Client: The target is 4-oxalocrotonate tautomerase from Chelatococcus.

Target sequence: MPIIEVKYAAAQGRRVARSDIAKAASALAADVLGKSPAVTAVVVEEVAAQNWFCGGRALAESGLASFWLSIRITEGTNTRAEMGDFVAATFSAMGSLLGPVHEESYVHVMEARGFAYGYGGRTQDERETGRRAGATA

Starting minibinder: SEAAKVKEELRKLVEAVARFIIGLPEKSKKEYEKMRKKIKKVLKKVRKEFGDDLDGLSNTQRAQVRFLKIAARILKRRIKAAD

Computed backbone of the complex, before any changes:
């Protein structure tokens, strides 16, 4: 149900498998937000350090890592506290994978309306309605 | 100093815990318990040295403490589910 996008630049000299980043993102969504890994999508894109700027300075100059993780979740399925924990836990976990991270590394938890968000050609509202109807059968 | 030793212990544990959390589906109950005990021990040292308000920690170090508290909660749930 969530879709996660991760753009990153690893710290100078650090090699990171994209699959490890995908595993980390999926694990954090499961453990912190209660999302099922079987229906969690992760898209990972490495960005060259010379193309990533924090405070006007390229990461290639500082040698630091950075990342921008965006997750889309259905509105009303997580609390503010859970989302805050996800922001904090993701920052620390990405630092362990990517190397020392620039403070200006972003986690964005985006709430999507269930009538306007879905996968497999069905909205989340449609999936929730079908789940409730099946439960009563 | 003791403060410096605790800060380094905090940093090292955060790295170990982050890697451990990523591998949770493959960990045993005993491994969950051992890691949770390590987390609680370090958090006690941090509280003793810096107080409940964490005076003397940087913003990064405060985030590390928060992460360890979140991780301990995750592990507690995993231990209970393994029962």
């Amino acid at each position: 149900m969530p879709i996660i996008e991760v753009k990153y630049a690893a710290a100078q000299g650090r090699r990171v498998a994209r699959s490890d980043i995908a595993k980390a993102a999926s694990a954090l969504a499961a453990d912190v937000l209660g999302k099922s890994p079987a229906v969690t999508a992760v898209v990972v894109e490495e960005v060259a350090a010379q193309n990533w700027f924090c405070g006007g300075r390229a990461l290639a100059e500082s040698g630091l890592a950075s990342f921008w993780l965006s997750i889309r979740i259905t509105e009303g399925t997580n609390t503010r506290a859970e989302m805050g924990d996800f922001v904090a836990a993701t920052f620390s976990a990405m630092g362990s994978l990517l190397g020392p991270v620039h403070e200006e590394s972003y986690v964005h938890v985006m709430e999507a309306r269930g009538f306007a968000y879905g996968y497999g050609g069905r909205t989340q509202d449609e999936r929730e309605t079908g789940r409730r109807a099946g439960a009563t059968a | 100093s003791e403060a410096a030793k605790v800060k380094e212990e905090l940093r090292k544990l955060v790295e170990a815990v982050a890697r451990f959390i990523i591998g949770l589906p493959e960990k045993s109950k005993k491994e969950y318990e051992k890691m949770r005990k390590k987390i609680k021990k370090v958090l006690k040292k941090v509280r003793k040295e810096f107080g409940d308000d964490l005076d003397g920690l940087s913003n990064t170090q405060r985030a590390q403490v928060r992460f360890l508290k979140i991780a301990a909660r995750i592990l507690k749930r995993r231990i209970k589910a393994a029962d």

Consultant: The binder–target structures are models, and every binding outcome is predicted from them rather than measured.

Client: What does Ile70Val do in the binder's third helix?

Consultant: Ile70 rests against the target's Asp85 and Ala89. Predicted binding is about the same, so the starting design remains the parent sequence. The shorter valine keeps Asp85 but no longer reaches Ala89, while binder Arg66 trades its hydrogen bond to the target's Gly84 backbone for simple packing.

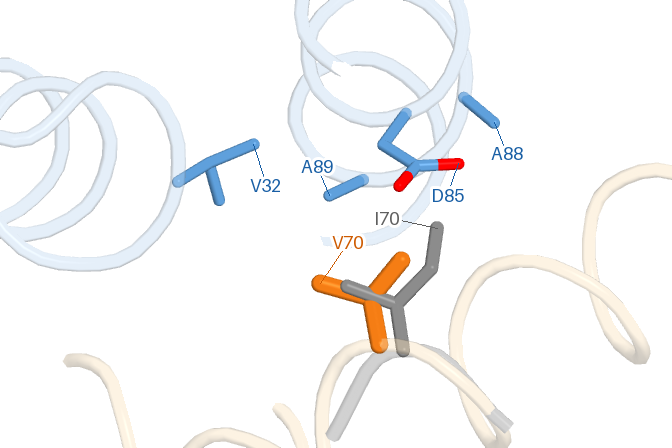
Ile70Val is shown with the old side chain in gray, the new one in orange, and target residues Val32, Asp85, Ala88 and Ala89 in blue. Each close-up shows one of several predicted models, with close polar atoms joined by dashes; only those that persist from model to model count as bonds in the text.

Client: What about Arg19Tyr, in the first helix?

Consultant: Arg19 sits near another positive charge, the target's Arg14. The swap is computed to be favorable and joins the parent sequence. Tyrosine lies against target Leu97, so it probably both relieves repulsion and adds a hydrophobic contact.

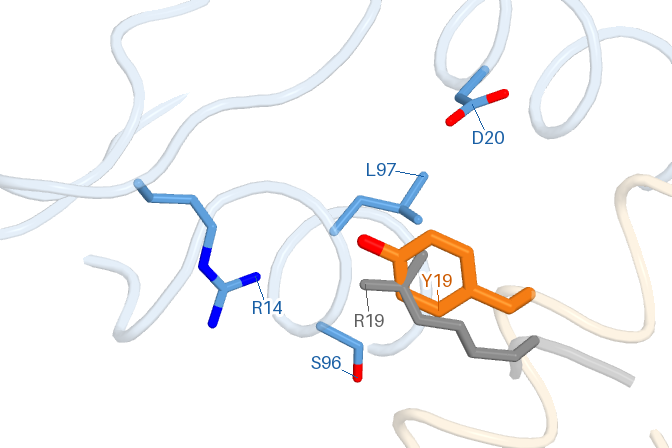
Arg19Tyr is shown with target Arg14, Asp20, Ser96 and Leu97.

Client: And Arg66His, in the third helix?

Consultant: Arg66 makes a salt bridge with the target's Asp85, hydrogen-bonds to its Gly84 backbone and touches its Ala88. Predicted affinity decreases, and the swap is dropped. Histidine keeps Ala88 and hydrogen-bonds to Asp85, but this shorter, mostly neutral side chain loses the salt bridge and backbone bond, which likely explains the cost.

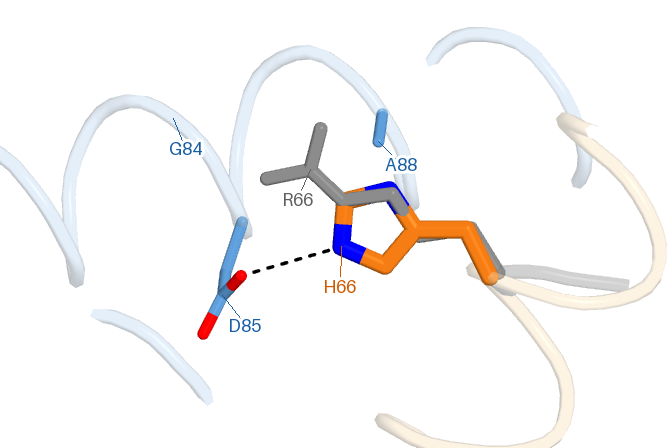
Arg66His appears beside target Gly84, Asp85 and Ala88.

Client: How does Ile22Lys fare?

Consultant: Ile22, in the first helix, nestles against the target's Asp20, Lys23 and Ala24. The predicted loss is large, so isoleucine stays. The variant cannot be placed reliably on the target. A flexible, charged side chain may fit poorly here, especially beside target Lys23.

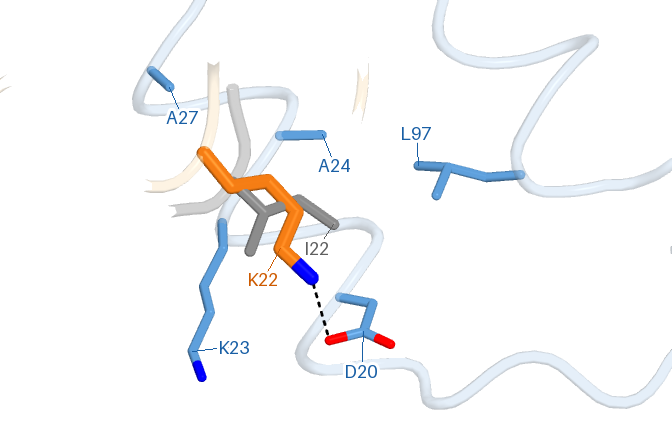
Ile22Lys is shown among target Asp20, Lys23, Ala24, Ala27 and Leu97.

Client: What happens with Phe67Leu?

Consultant: From the third helix, Phe67 covers the target's Ala89, Ser92 and Ala93. Predicted binding is much weaker, and the parent sequence stands. Leucine holds Ala89 and Ser92 but misses Ala93, suggesting that these small residues leave a surface that takes a broad ring to cover.

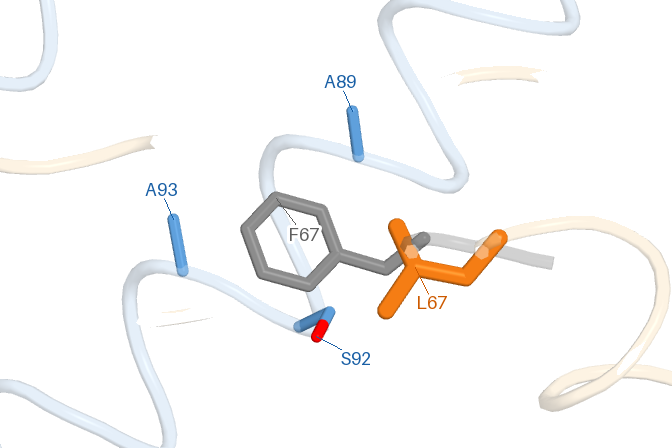
Phe67Leu faces target Ala89, Ser92 and Ala93.

Client: Suppose Leu24Ile and Arg77Val come together?

Consultant: Leu24, in the first helix, only grazes the target's Asp31, while Arg77, in the third, hydrogen-bonds to that residue's backbone. This variant is expected to be a far weaker binder and is set aside. No dependable bound arrangement emerges. Valine's side chain cannot make that hydrogen bond, and both new residues are beta-branched, which helices tend to disfavor, but neither swap can be blamed alone.

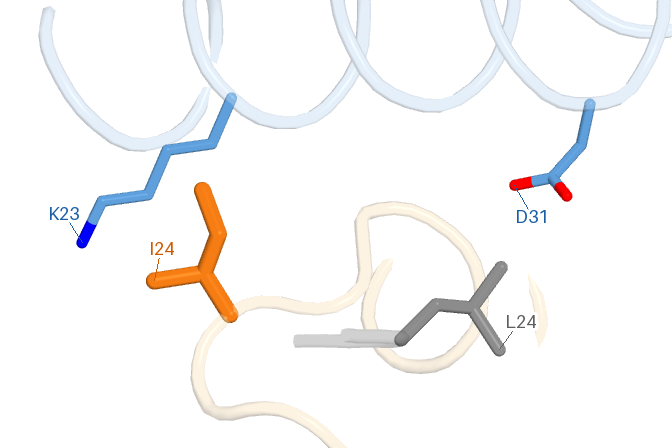
Leu24Ile is shown near target Lys23 and Asp31, with the variant overlaid on the parent's pose.

Client: What does Ile22His give?

Consultant: It replaces the isoleucine lying against target Asp20, Lys23 and Ala24. Predicted affinity decreases sharply, so Ile22 is retained. As with lysine, the binder's placement is uncertain. Both results suggest that this spot prefers a compact, nonpolar side chain.

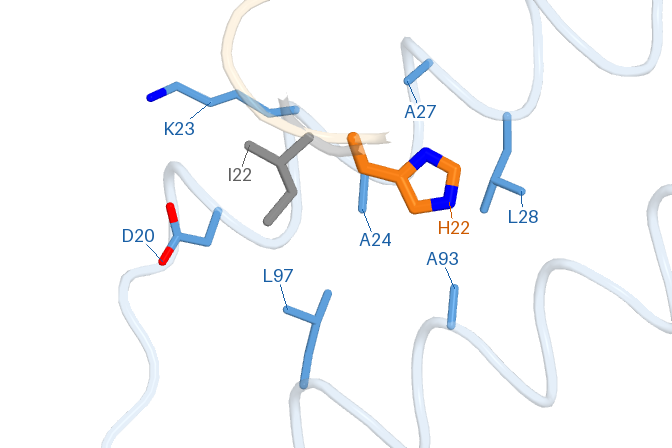
Ile22His is drawn with target residues including Asp20, Lys23, Ala24 and Leu97.

Client: And Phe67Tyr?

Consultant: This adds a hydroxyl to the ring covering target Ala89, Ser92 and Ala93. It is computed to be unfavorable and is not kept. Tyrosine touches the same residues; elsewhere, binder Ala63 gains target Phe91 and binder Ile22 loses target Asp20. These contacts do not clearly explain the loss.

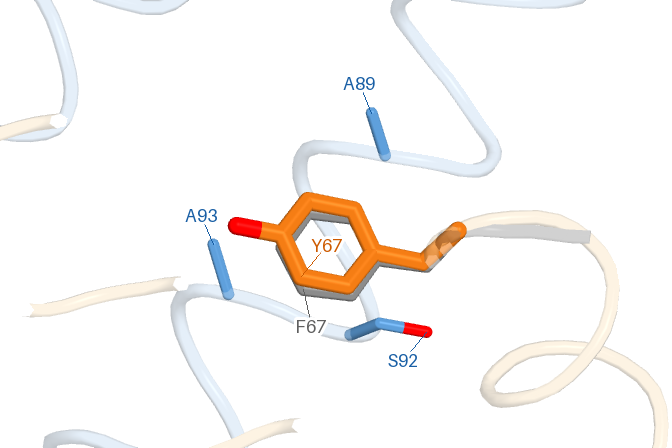
Phe67Tyr appears with target Ala89, Ser92 and Ala93.

Client: What about Arg66His together with Arg78Asn?

Consultant: Arg66 engages the target's Gly84, Asp85 and Ala88, and Arg78, farther along the third helix, forms a salt bridge with its Asp31. The pair brings a large predicted loss and is discarded. His66 keeps only Ala88, and Asn78 has no lasting contact. Binder Ile22 and Phe67 lose target Asp20 and Ala93, respectively, although binder Asn59 gains a hydrogen bond to target Glu103. Since Arg66His alone costs less, losing the Asp31 salt bridge probably adds to the damage.

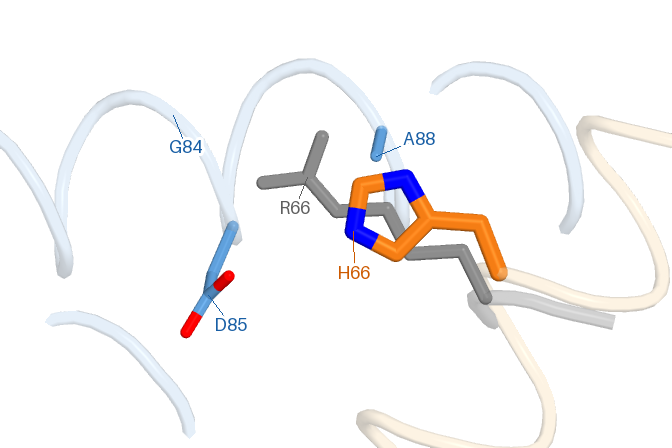
Arg66His from this pair is shown with target Gly84, Asp85 and Ala88.

Client: How does Phe67His compare with the parent sequence?

Consultant: The phenylalanine again starts on target Ala89, Ser92 and Ala93. Predicted binding is weaker with histidine, so Phe67 stays. The new ring keeps those contacts and hydrogen-bonds to Ser92. Binder Asn59 and Thr60 pick up target Glu103 and Phe91, but binder Ala63 loses a backbone hydrogen bond to Ser92 and binder Ile70 loses Ala89. As with tyrosine, a more polar ring may suit this alanine-rich patch less well.

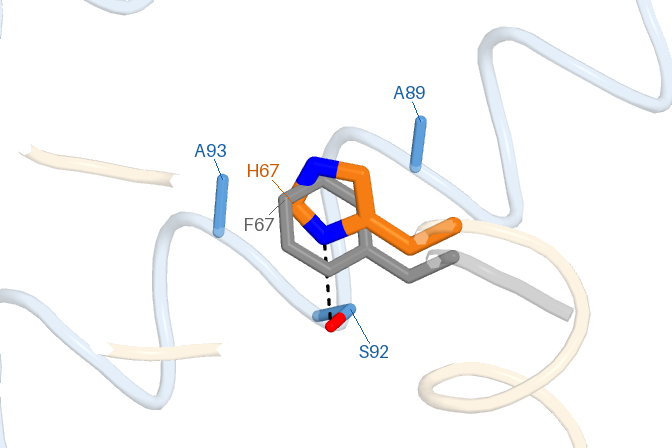
Phe67His is drawn against target Ala89, Ser92 and Ala93.

Client: What do Leu13Met and Val14Ala do together?

Consultant: Both are in the first helix, where Leu13 has no persistent target contact and Val14 just brushes the target's Ser92 and Ser96. Predicted affinity increases, and both enter the parent sequence. Their own contacts are unchanged. Binder Asn59 now touches and hydrogen-bonds to target Glu103, while binder Ala63 meets target Phe91 and loses its backbone bond to Ser92. The binder may settle slightly differently, but the swaps' separate roles are unknown.

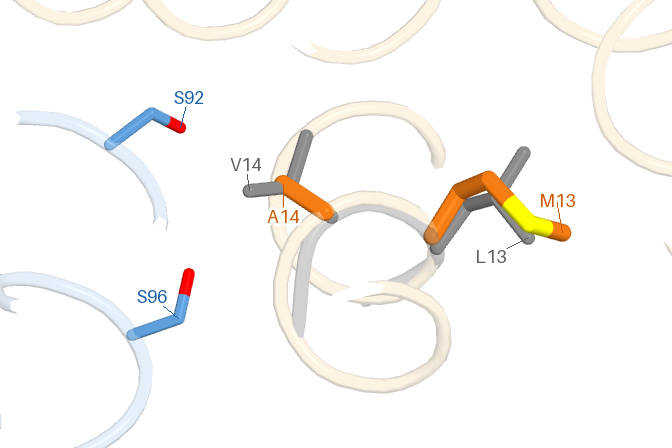
Val14Ala and Leu13Met are shown with target Ser92 and Ser96.

Client: And Ile70Tyr with Arg78Val?

Consultant: Ile70 touches target Asp85 and Ala89, and Arg78 pairs with target Asp31. The combination is computed to be strongly unfavorable, and neither swap is kept. The model offers no trustworthy pose. Tyrosine may crowd the interface while valine removes a salt bridge, and either could be responsible.

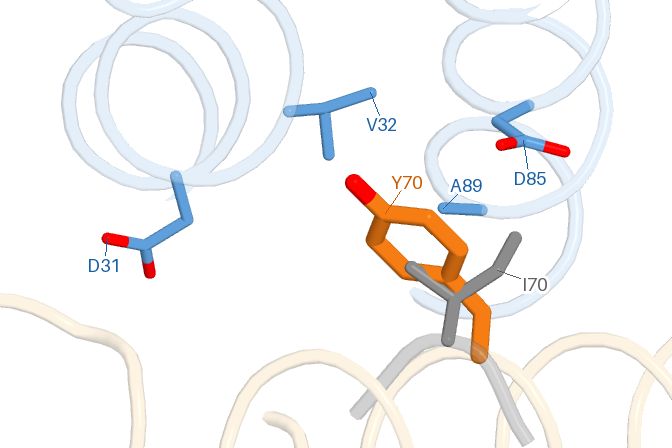
Ile70Tyr appears among target Asp31, Val32, Asp85 and Ala89.

Client: What about Ile70Asn by itself?

Consultant: With isoleucine's contacts to target Asp85 and Ala89 at stake, the variant is expected to be a much weaker binder, and the parent sequence is unchanged. Asparagine touches only Asp85. Valine also gives up Ala89 without such a penalty, so the likelier problem is partly burying a polar amide.

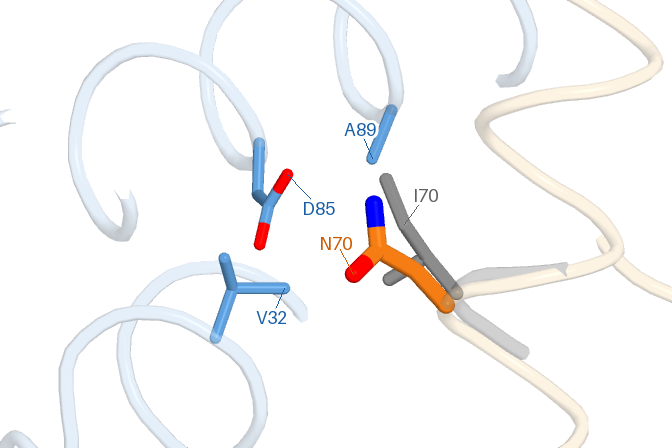
Ile70Asn is shown beside target Val32, Asp85 and Ala89.

Client: What does Ile70Val do on the current parent sequence?

Consultant: Ile70 still rests on target Asp85 and Ala89. This time there is a predicted gain, and Val70 is carried forward. Valine keeps only Asp85, and binder Arg66 again packs against target Gly84 instead of hydrogen-bonding to it. Binder Thr60 also reaches target Phe91. Since the same swap is neutral on the starting design, its benefit may depend on the intervening changes in the first helix.

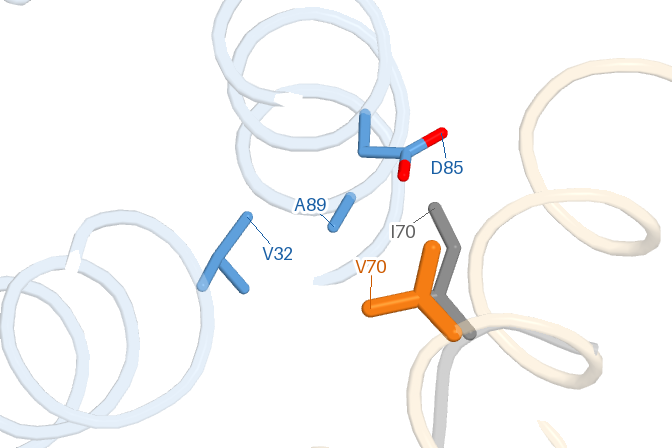
Ile70Val is shown beside target Val32, Asp85 and Ala89.

Client: How does Ala63Glu fare?

Consultant: Ala63, early in the third helix, sits against the target's Phe91. Predicted binding is far weaker, so alanine stays. Glutamate merely skims target Ala88, and both it and binder Thr60 are out of contact with Phe91. A larger, charged side chain probably prevents close approach to that ring.

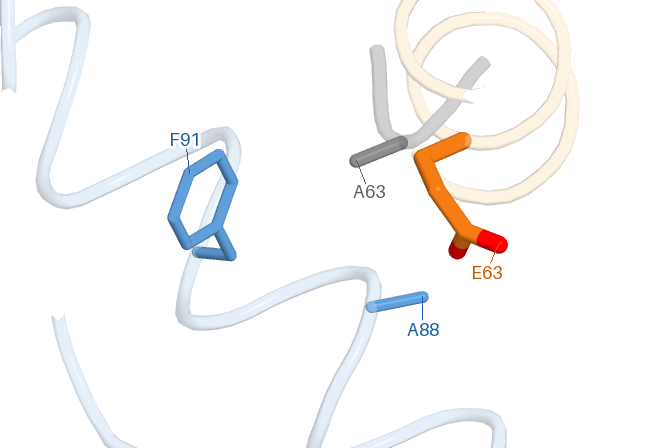
Ala63Glu is drawn with target Ala88 and Phe91.

Client: What about Arg66His with Asp83Asn?

Consultant: Arg66 now touches target Gly84 and Ala88 and forms a salt bridge with target Asp85. Asp83, at the binder's end, makes no steady contact. Predicted affinity is essentially unchanged, and the parent sequence stands. His66 hydrogen-bonds to Asp85 and keeps Ala88, while Asn83 stays unengaged. Histidine may cost less now that there is no Gly84 hydrogen bond to lose, though the second swap could contribute.

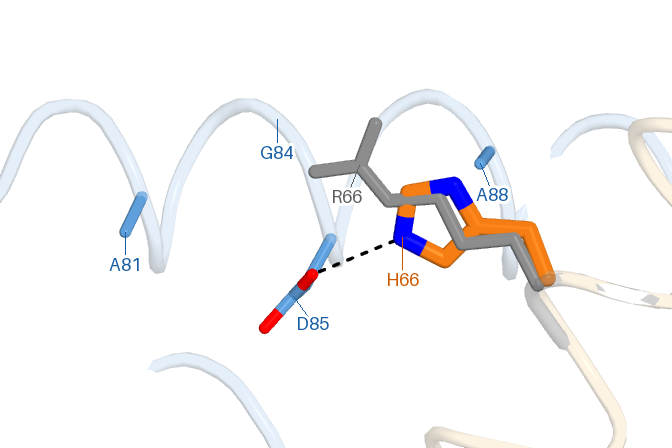
Arg66His appears with target Ala81, Gly84, Asp85 and Ala88.

Client: And Asp55Ile?

Consultant: Asp55 lies in a binder loop with no sustained target contact. There is no clear predicted gain or loss, and the swap is not adopted. Isoleucine does not engage the target either, which probably explains the indifference.

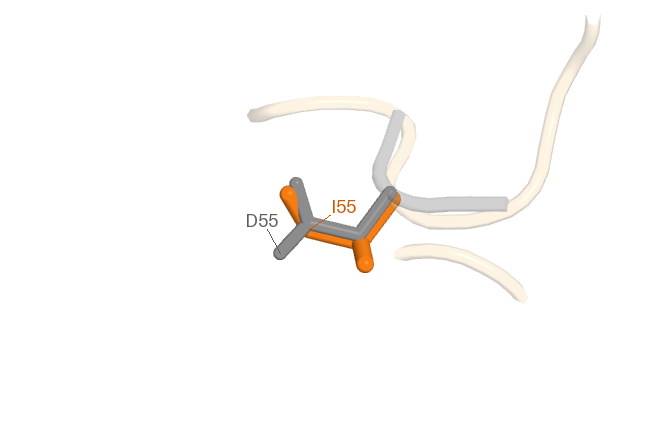
Asp55Ile is shown with no target residue near enough to draw.

Client: What happens with Glu33Lys plus Arg66His?

Consultant: Glu33, in the second helix, has no regular partner on the target, while Arg66 meets target Gly84, Asp85 and Ala88. Predicted binding stays about level, so neither swap is carried forward. Lys33 finds no partner, and His66 again touches Ala88 and hydrogen-bonds to Asp85. This parent sequence seems to tolerate histidine, although neither pairing isolates it.

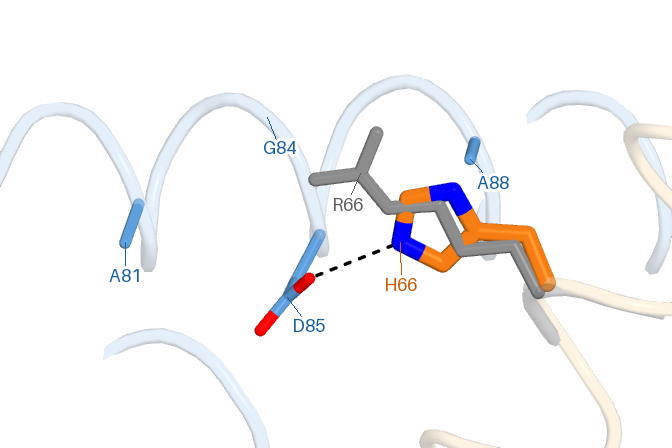
Arg66His from this variant is drawn with target Ala81, Gly84, Asp85 and Ala88.

Client: What does Arg66Glu do?

Consultant: It reverses the charge that pairs with target Asp85, beside Gly84 and Ala88. Predicted affinity decreases greatly, and arginine stays. Glutamate still touches Ala88 but puts a negative charge near Asp85, likely turning attraction into repulsion, which histidine avoids.

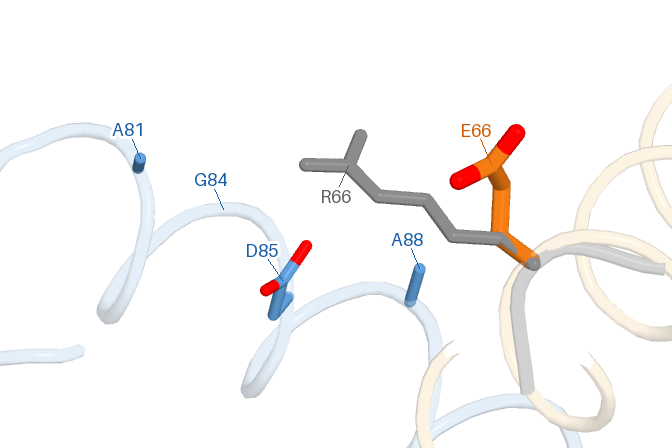
Arg66Glu is shown near target Ala81, Gly84, Asp85 and Ala88.

Client: Which design comes out best overall?

Consultant: The one carrying Leu13Met, Val14Ala, Arg19Tyr and Ile70Val. It is expected to be a much stronger binder than the starting design, and its interface is modeled with confidence.

Final sequence: SEAAKVKEELRKMAEAVAYFIIGLPEKSKKEYEKMRKKIKKVLKKVRKEFGDDLDGLSNTQRAQVRFLKVAARILKRRIKAAD

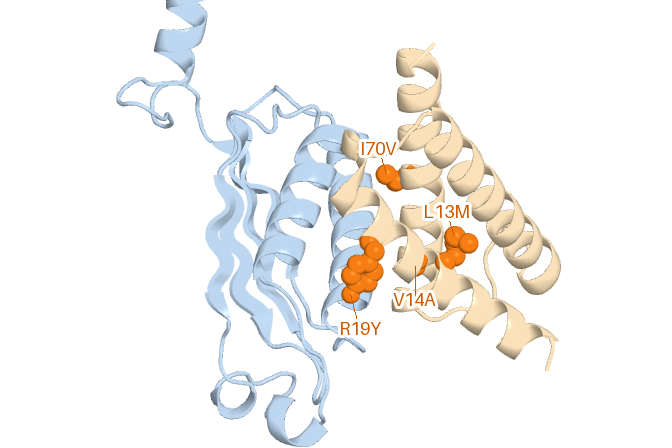
The final complex shows the target in pale blue and the binder in pale orange, with side chains that differ from the start as orange spheres.

Client: So what does this target want from a binder?

Consultant: The predictions favor closely fitted, largely nonpolar side chains on the binder's first and third helices. On the first, that means Ile22 against target Asp20, Lys23 and Ala24, and Tyr19 against target Leu97. On the third, it means a plain aromatic Phe67 over target Ala89, Ser92 and Ala93, a small Ala63 by target Phe91, and a compact hydrophobic residue at 70, with valine preferred in the final background.

They also favor positive charge facing the target's acids. Binder Arg66 and Arg73 pair with target Asp85, while binder Arg78 pairs with target Asp31 and binder Arg77 hydrogen-bonds to its backbone. The evidence is uneven, since Arg73 is never varied, Arg77 and Arg78 change only in pairs, and histidine at 66 is sometimes tolerated.

The predictions argue against placing like charges near target Arg14 or Asp85, putting polar or charged side chains at binder positions 22, 63 or 70, and replacing Phe67 with something smaller or more polar, even when that adds a hydrogen bond.